Mutations in an antibody Fv against a carboxymuconolactone decarboxylase family protein

The target was a carboxymuconolactone decarboxylase family protein from the Terrabacteria group, possibly a single domain of it.

Target sequence: MEFEFTREEMKQATPALAEYNQNVLWDEMWERPGLSKRDRSLITLAYVISVGRPGPIEFHIPFGLHNGLTKEEISEVITHMAFYAGFPAASNASIIAADVLGEE

Starting Fv, numbered sequentially along each chain: VH: EVQLVESGGGLVKPGGSLRLSCAASGFTVDESTMHWVRQAPGKGLEWVSSIGLFGAGIYYADSVKGRFTISRDNSGNSLFLQMNSLRVEDTAVYYCAREAYVYNGFEYYPSNFNWGQGTLVTVSS VL: QSVLTQTPSASGTPGQRVTISCSGSRSNIDADFDYWFQQFPGAAPQLLIYRGTNRASGVPARFSGSKSDTSASLAISGLRSEDEAHYYCAAKLKRTEKRVFGGGTKVTVL

Folding the sequences together gives this model.
Amino acid sequence: MEFEFTREEMKQATPALAEYNQNVLWDEMWERPGLSKRDRSLITLAYVISVGRPGPIEFHIPFGLHNGLTKEEISEVITHMAFYAGFPAASNASIIAADVLGEE
Amino acid sequence: EVQLVESGGGLVKPGGSLRLSCAASGFTVDESTMHWVRQAPGKGLEWVSSIGLFGAGIYYADSVKGRFTISRDNSGNSLFLQMNSLRVEDTAVYYCAREAYVYNGFEYYPSNFNWGQGTLVTVSS
Amino acid sequence: QSVLTQTPSASGTPGQRVTISCSGSRSNIDADFDYWFQQFPGAAPQLLIYRGTNRASGVPARFSGSKSDTSASLAISGLRSEDEAHYYCAAKLKRTEKRVFGGGTKVTVL
């Protein structure tokens, strides 16, 4: 995957973190055979919805589609997480999903 | 080096159709937000359509909705614009554009915007 | 009519500072003012500023961007004859992910 995972400031201030982000997180952890990329996206979506930061949610929704999730499945994940992470977290994710998925 | 090369422009009568192509190199189209932007002669830039990261979210300007269709071919690393029911006001140079994003695990934000050189579409009798 | 309003023209003599503004056509616009583009006659646009304030690679330091919730500005300090071009702001409409451009500002170097 050729997506840009590091901003230049990270490379300058924390070069080891930038290296681990690219070479370990993306190039190794996401490539491990023990879980499919689809399953890894489900787990990661549950986590980023719970934390509630816009950036991770904005990225991992389309990345979930890339990894084999459907728009309906993403809707179900957000709905499910209302009952574990709370309605405010799920509502935040719902608004972001509406923005990044469009109407087709 | 990022490159975008548009093709498929030409002269067409009102009501006609054209299909624009954009061949991309130096990046993967699936991993960027891709745009079509047009510029009528002597006028400013007008956004036409976008297809989001990994194919998420397709959007159209109201002026082209229902007539134009954006698509991509990941195997050929290409973007397309199918233009139907063309009108004189669709006359413009059509640019393919790539919007790059950075995701650092915390932030997701735009970091670059690359333009092709454009292809001219003329709609006239 | 653009959703974003720019002054149609601006001018200055070499060495002067020119400022171009860009704002929503309505005060209730909800947009991220991410980009400024430079376009020379007969050429494709080129990126100057991203994220409202960051210079793109190779852009001289005399170009600077700033933004607020409802507007953006591009400043050109130390104006040079090669800065004569059209300048466009662009924003993303938050609710729809649609992109919008300002009407453009022609900068003339006198």

All structures and binding outcomes here were predicted by computer, and none was measured.

Heavy-chain p.Tyr108Leu was predicted to be highly beneficial for binding and became the running best. In CDR-H3, the tyrosine had touched target Phe3, Gly55, Glu58 and Phe59, whereas leucine kept only the last two. Heavy-chain Thr28 and Leu53 also lost contacts. These losses did not explain the gain, though a smaller nonpolar side chain may have fitted more easily.

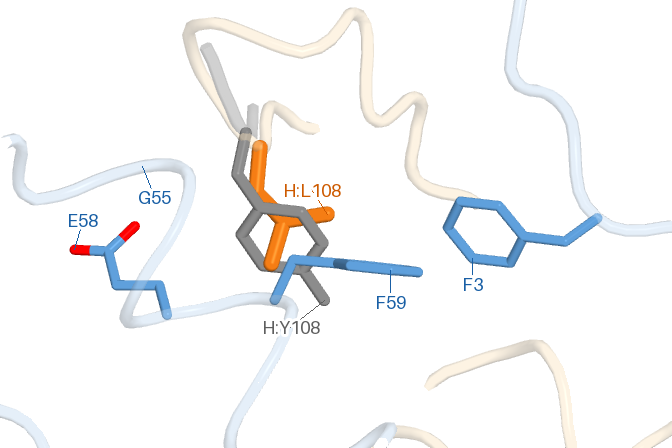
Heavy-chain p.Tyr108Leu beside target Phe3, Gly55, Glu58 and Phe59, with the old side chain gray, the new one orange and target residues blue. Dashes in these pictures mark polar contacts in a single prediction; the text goes by what most predictions agree on, which may be fewer bonds.

Heavy-chain p.Glu31Gln likely left complex formation unaffected and was not kept. Both side chains lay against the target's N-terminus and hydrogen-bonded to the backbone of Glu2 and Phe3, suggesting that this CDR-H1 position needed no charge.

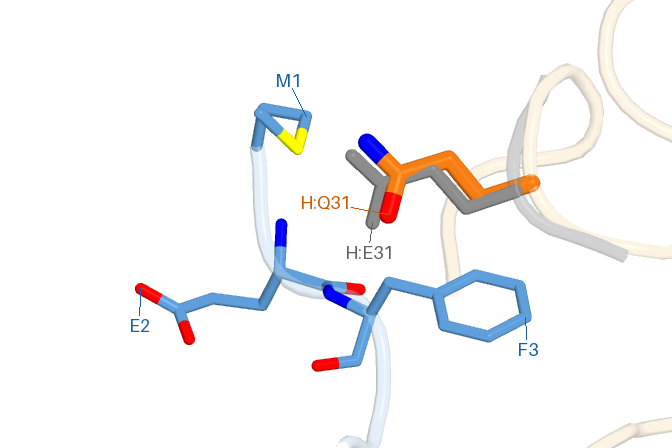
Heavy-chain p.Glu31Gln with target Met1, Glu2 and Phe3.

Following heavy-chain p.Ala56Ser + p.Tyr59Arg, modelled binding was about the same, and the running best stood. In CDR-H2, serine kept alanine's contact with target Pro62 and added a hydrogen bond to the Val100 backbone. Arginine retained tyrosine's bond to the target Asp99 backbone but lost Gly102. Gain and loss may have cancelled.

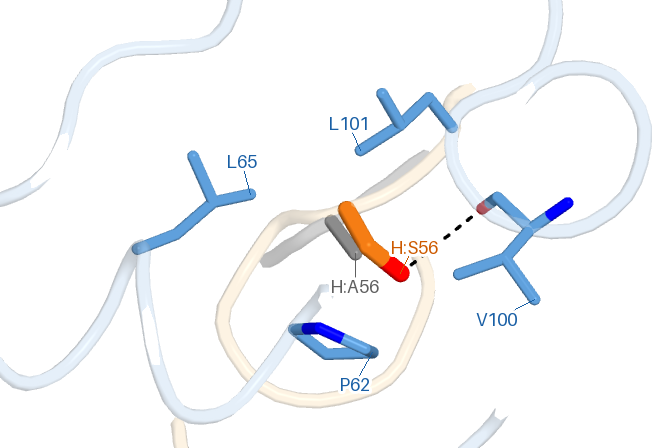
Heavy-chain p.Ala56Ser with target Pro62, Leu65, Val100 and Leu101.

The heavy-chain p.Glu31Asn + p.Tyr103Met + light-chain p.Arg95His mutant was expected to bind far less tightly than the running best and was dropped. It could not be placed reliably on the target. Heavy-chain Tyr103 had nestled among target Phe3, Phe5, Trp26, Pro56, Phe59 and His60, making the loss of its ring a plausible cause. However, heavy-chain Glu31 had supplied hydrogen bonds, and light-chain Arg95 had grazed target Asp99.

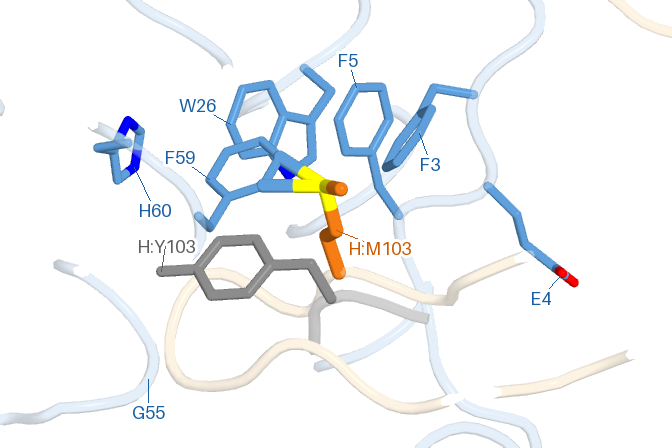
Heavy-chain p.Tyr103Met with target Phe3, Phe5, Trp26, Phe59 and His60.

Heavy-chain p.Gly57Tyr was predicted to be severely detrimental, gave no dependable complex and was discarded. The CDR-H2 glycine had just brushed target Val100, Leu101 and Gly102. There may have been no room for a ring, or the loop may have needed glycine's backbone freedom.

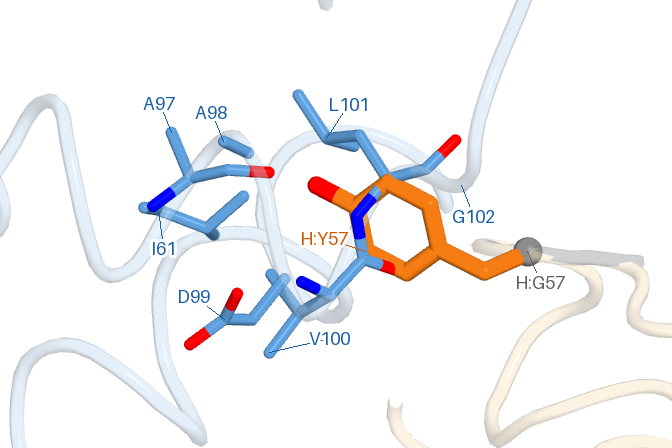
Heavy-chain p.Gly57Tyr, overlaid on the earlier pose, near target Val100, Leu101 and Gly102.

Heavy-chain p.Tyr103Glu + p.Gly105Ala + p.Ser111Gly likely disfavored complex formation strongly and was set aside, its binding geometry unresolved. Among these CDR-H3 residues, Gly105 had only skimmed target Pro56, and Ser111 had no stable partner. Putting a carboxylate into Tyr103's largely aromatic pocket seemed the likeliest problem, although it was not tested alone.

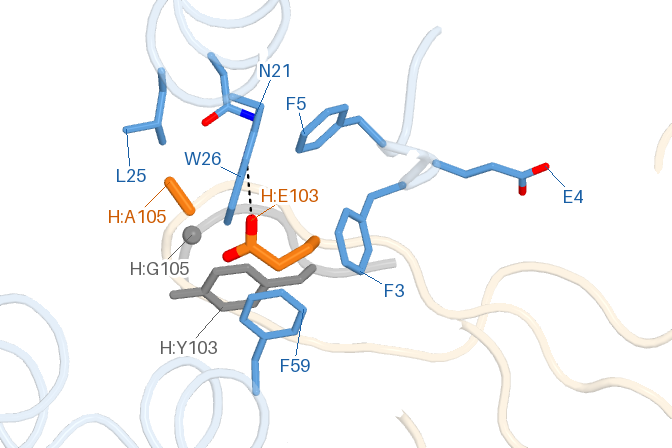
Heavy-chain p.Tyr103Glu and p.Gly105Ala near target Phe3, Phe5, Leu25, Trp26 and Phe59.

Following heavy-chain p.Tyr59Gln + p.Leu108Ile + p.Tyr109Gln, computed binding was greatly impaired, and the mutant was abandoned without a trustworthy pose. Three sites had changed together: Tyr59 had bonded to the backbone of target Asp99 and Gly102, Leu108 had rested on target Glu58 and Phe59, and Tyr109 had bonded to target Arg7. Their effects could not be separated.

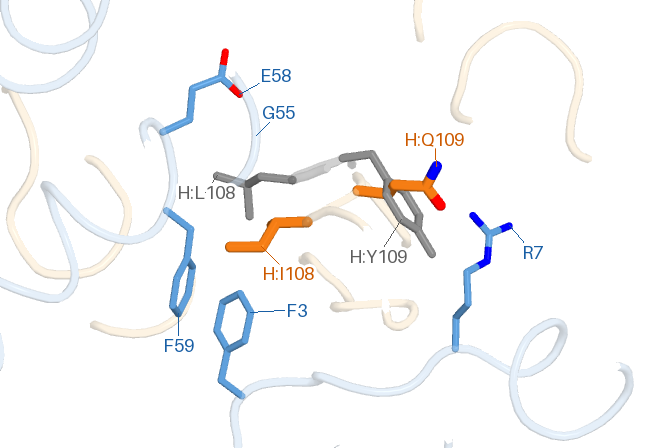
Heavy-chain p.Leu108Ile and p.Tyr109Gln, overlaid on the earlier pose, near target Arg7, Glu58 and Phe59.

The heavy-chain p.Tyr59Phe + p.Phe106Trp mutant was expected to bind more tightly and became the running best. Without its hydroxyl, heavy-chain residue 59 lost both hydrogen bonds yet still touched target Gly102, so those bonds appeared dispensable. In CDR-H3, Trp106 kept the contact with target Arg53 and added a hydrogen bond to it through its own backbone. A broad indole ring can stack well against arginine, but either mutation could have supplied the gain.

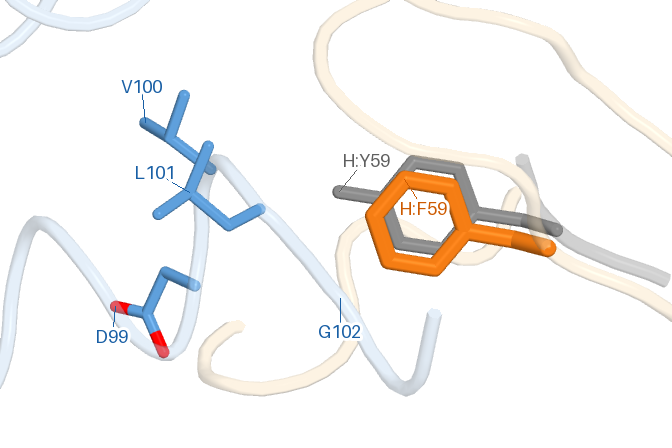
Heavy-chain p.Tyr59Phe with target Asp99, Val100, Leu101 and Gly102.

Heavy-chain p.Phe27Tyr + p.Phe54Asn + p.Tyr109Phe was predicted to be very harmful to binding and was not retained. No reliable complex emerged. Phe54, in CDR-H2, had covered target Met1, Phe59, Pro62, Phe63 and His66, a mostly nonpolar patch that a small amide would probably suit poorly. The other two mutations were milder but not cleared: Phe27 had grazed target Glu2, and Tyr109 had leaned on Arg7.

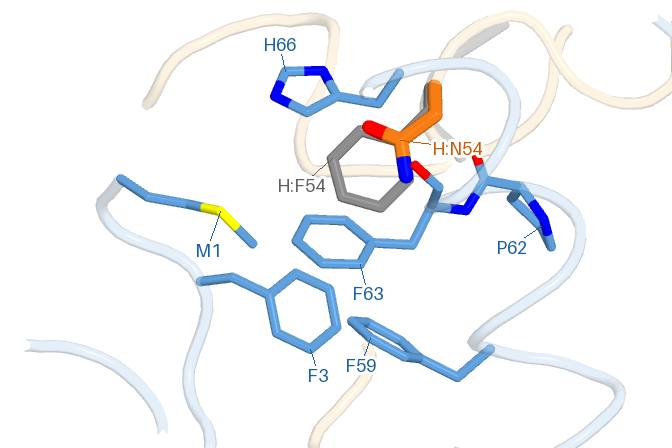
Heavy-chain p.Phe54Asn, overlaid on the earlier pose, among target Met1, Phe59, Pro62, Phe63 and His66.

Heavy-chain p.Tyr103Leu + p.Leu108Ala likely hindered complex formation greatly and was dropped. Leu103 reached only Phe3 and Phe59 of the target pocket and lost the backbone hydrogen bond to Glu4, while Ala108 scarcely met target Phe59. The Fv shifted, and heavy-chain Glu31 lost its bonds to the target's N-terminus. Shrinking both side chains apparently left the site underfilled.

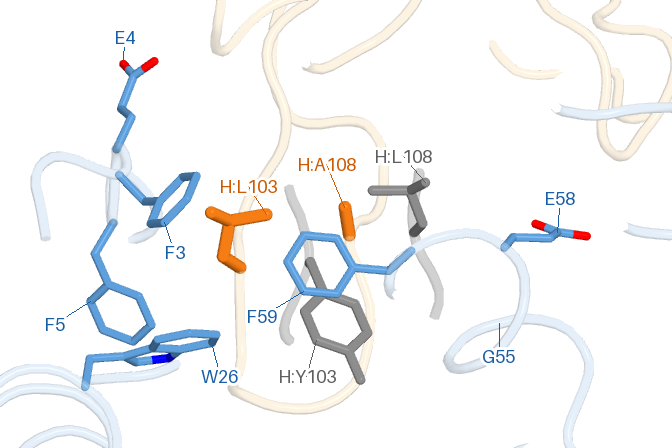
Heavy-chain p.Tyr103Leu and p.Leu108Ala with target Phe3, Phe5, Trp26, Glu58 and Phe59.

Following light-chain p.Thr96Asn + p.Glu97Lys, predicted binding was essentially unchanged, so the running best stayed. In CDR-L3, residue 96 had no stable partner before or after. Lys97 turned a like-charge approach to target Asp99 into a salt bridge, which perhaps counted for little at an exposed edge.

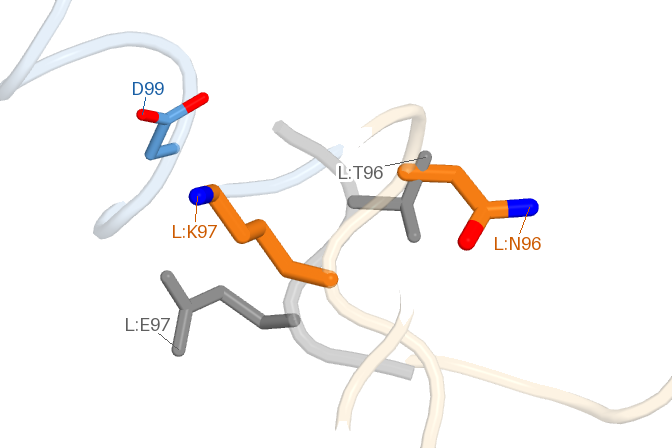
Light-chain p.Thr96Asn and p.Glu97Lys near target Asp99.

The heavy-chain p.Ala56Asp mutant was expected to bind much less tightly, had no well-defined pose and was discarded. Alanine had sat against target Pro62. Since serine had been tolerated in an earlier pair, the trouble was probably aspartate's charge or extra bulk against a nonpolar surface.

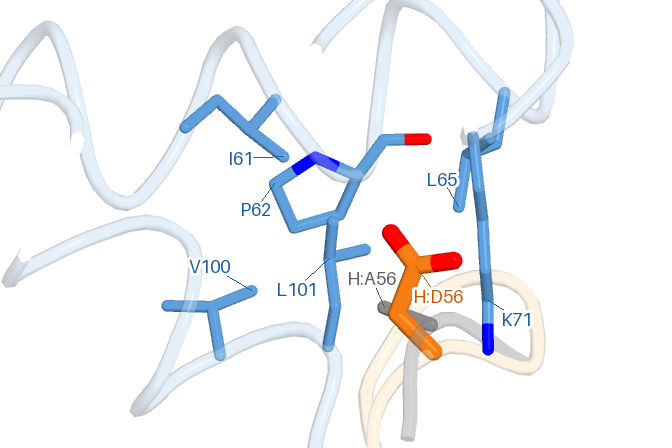
Heavy-chain p.Ala56Asp, overlaid on the earlier pose, near target Pro62, Leu65, Val100 and Leu101.

Heavy-chain p.Gly105Asp was predicted to be detrimental and was not kept. Glycine had lightly touched target Pro56, and aspartate also brushed Asn21, Leu25 and Trp26 without forming a hydrogen bond. An unpaired charge there, or lost loop flexibility, could have been the cost.

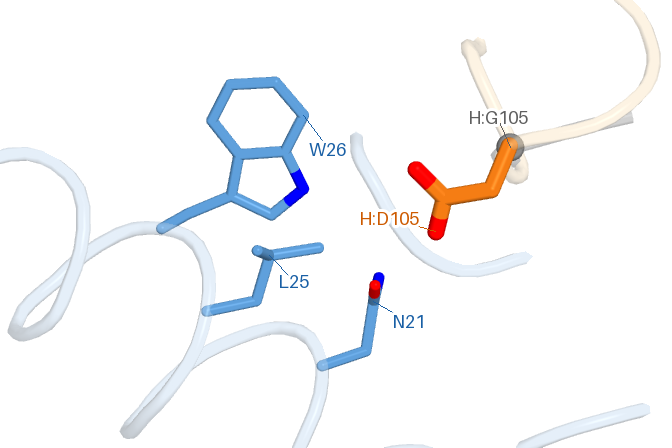
Heavy-chain p.Gly105Asp with target Asn21, Leu25 and Trp26.

Light-chain p.Thr96Asn alone likely made no difference to complex formation and was set aside. Asparagine grazed target Asp99, where threonine had made no lasting contact, and light-chain Glu97 no longer sat close to that like charge. Neither change seemed to matter.

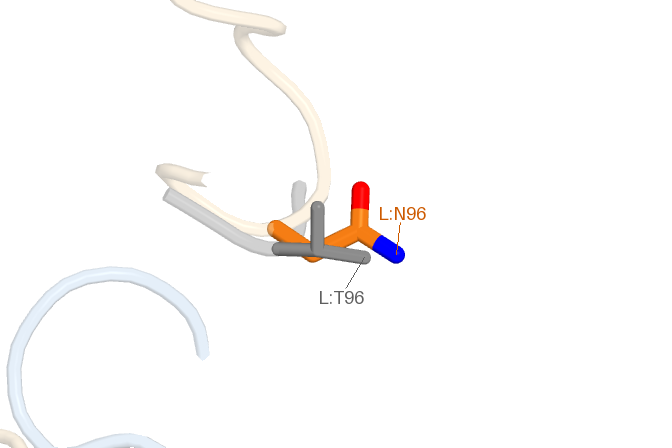
Light-chain p.Thr96Asn, with no target residue near enough to draw.

Following light-chain p.Glu97Lys alone, modelled binding again held level, and the running best was unchanged. The salt bridge to target Asp99 reappeared, and heavy-chain Val102 picked up a contact with target Arg7. Matching this charge was evidently not enough to improve the prediction.

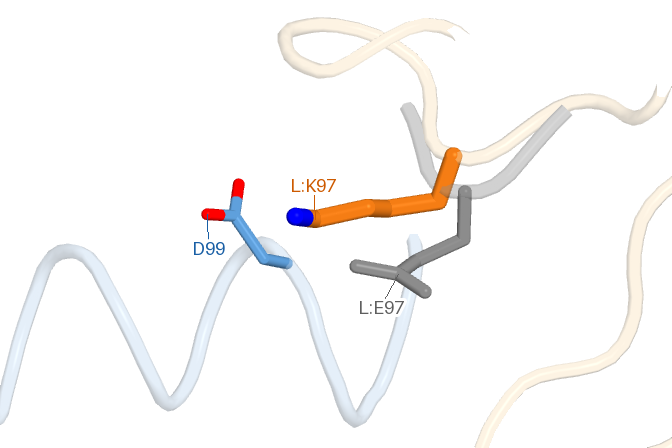
Light-chain p.Glu97Lys with target Asp99.

The heavy-chain p.Tyr101Ser + p.Tyr103His + light-chain p.Arg95Gln mutant was expected to bind far more weakly and was dropped. Its position on the target was uncertain. Both CDR-H3 tyrosines had touched target Phe3, whereas light-chain Arg95 had only skimmed Asp99. Smaller, more polar side chains probably covered the aromatic site poorly, though no single mutation could be blamed.

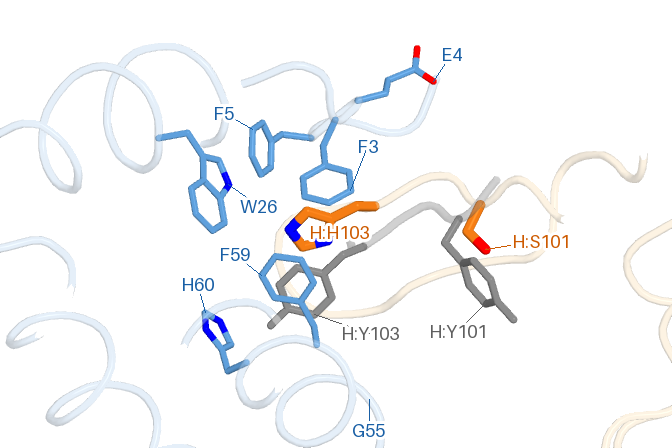
Heavy-chain p.Tyr101Ser and p.Tyr103His with target Phe3, Phe5, Trp26, Phe59 and His60.

Heavy-chain p.Ser111Tyr + light-chain p.Thr96Asn + p.Glu97Lys was predicted to be beneficial and became the running best. Where serine had found no steady partner, Tyr111 lay against target Glu4 and Arg7. Light-chain Asn96 remained unengaged, and Lys97 paired with target Asp99. Because the light-chain pair had been neutral on the same background, the gain pointed to the tyrosine, alone or in concert with them.

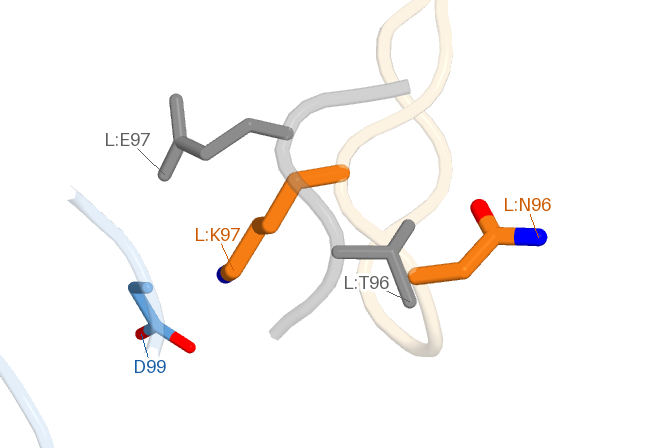
Light-chain p.Thr96Asn and p.Glu97Lys beside target Asp99.

Heavy-chain p.Val102Ile + p.Tyr109Met likely disfavored complex formation and was not carried forward. Isoleucine kept valine's contacts with target Glu4 and Arg7. Methionine touched target Arg7 but could not replace tyrosine's hydrogen bond to Glu9, and heavy-chain Tyr111 lost contact with target Glu4. The missing bond or crowding in CDR-H3 could have been responsible.

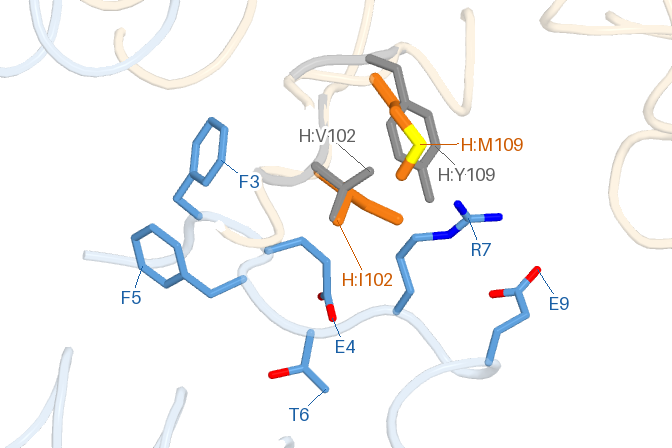
Heavy-chain p.Val102Ile and p.Tyr109Met with target Glu4, Arg7 and Glu9.

The best design overall carried heavy-chain p.Tyr59Phe + p.Phe106Trp + p.Tyr108Leu + p.Ser111Tyr and light-chain p.Thr96Asn + p.Glu97Lys. Its interface was modelled with confidence, and it was predicted to bind far better than the starting Fv.

Final sequence: VH: EVQLVESGGGLVKPGGSLRLSCAASGFTVDESTMHWVRQAPGKGLEWVSSIGLFGAGIFYADSVKGRFTISRDNSGNSLFLQMNSLRVEDTAVYYCAREAYVYNGWELYPYNFNWGQGTLVTVSS VL: QSVLTQTPSASGTPGQRVTISCSGSRSNIDADFDYWFQQFPGAAPQLLIYRGTNRASGVPARFSGSKSDTSASLAISGLRSEDEAHYYCAAKLKRNKKRVFGGGTKVTVL

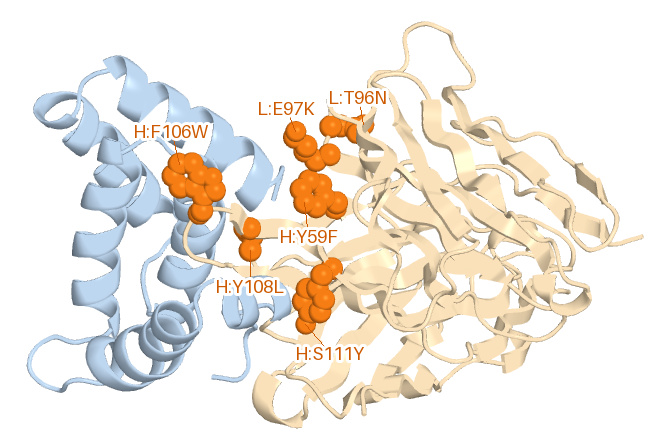
The final complex, with the target pale blue, the binder pale orange and side chains that differ from the start as orange spheres.

The predictions favored an interface carried by the heavy chain and anchored by two aromatic residues. Tyr103 filled the pocket of target Phe3, Phe5, Trp26, Pro56, Phe59 and His60, and Phe54 covered the patch around target Pro62 and Phe63. Every mutant that replaced either fared far worse, although each carried other mutations too. Around these anchors, the preferred heavy-chain residues were leucine at 108 against target Glu58 and Phe59, tyrosine at 111 over target Glu4 and Arg7, and tyrosine at 109 near target Glu9. Trp106 at target Arg53 and Phe59 at target Gly102 were favored as a pair. Heavy-chain position 31 accepted glutamate or glutamine for bonding to the target's N-terminal backbone.

The predictions also favored keeping heavy-chain 56 small and uncharged and leaving glycine at 57 and 105. The changes to avoid were aspartate at 56 or 105, a bulky ring at 57 and, most likely, smaller or charged replacements for the aromatic anchors. A light-chain salt bridge to target Asp99 was tolerated but brought no predicted gain by itself.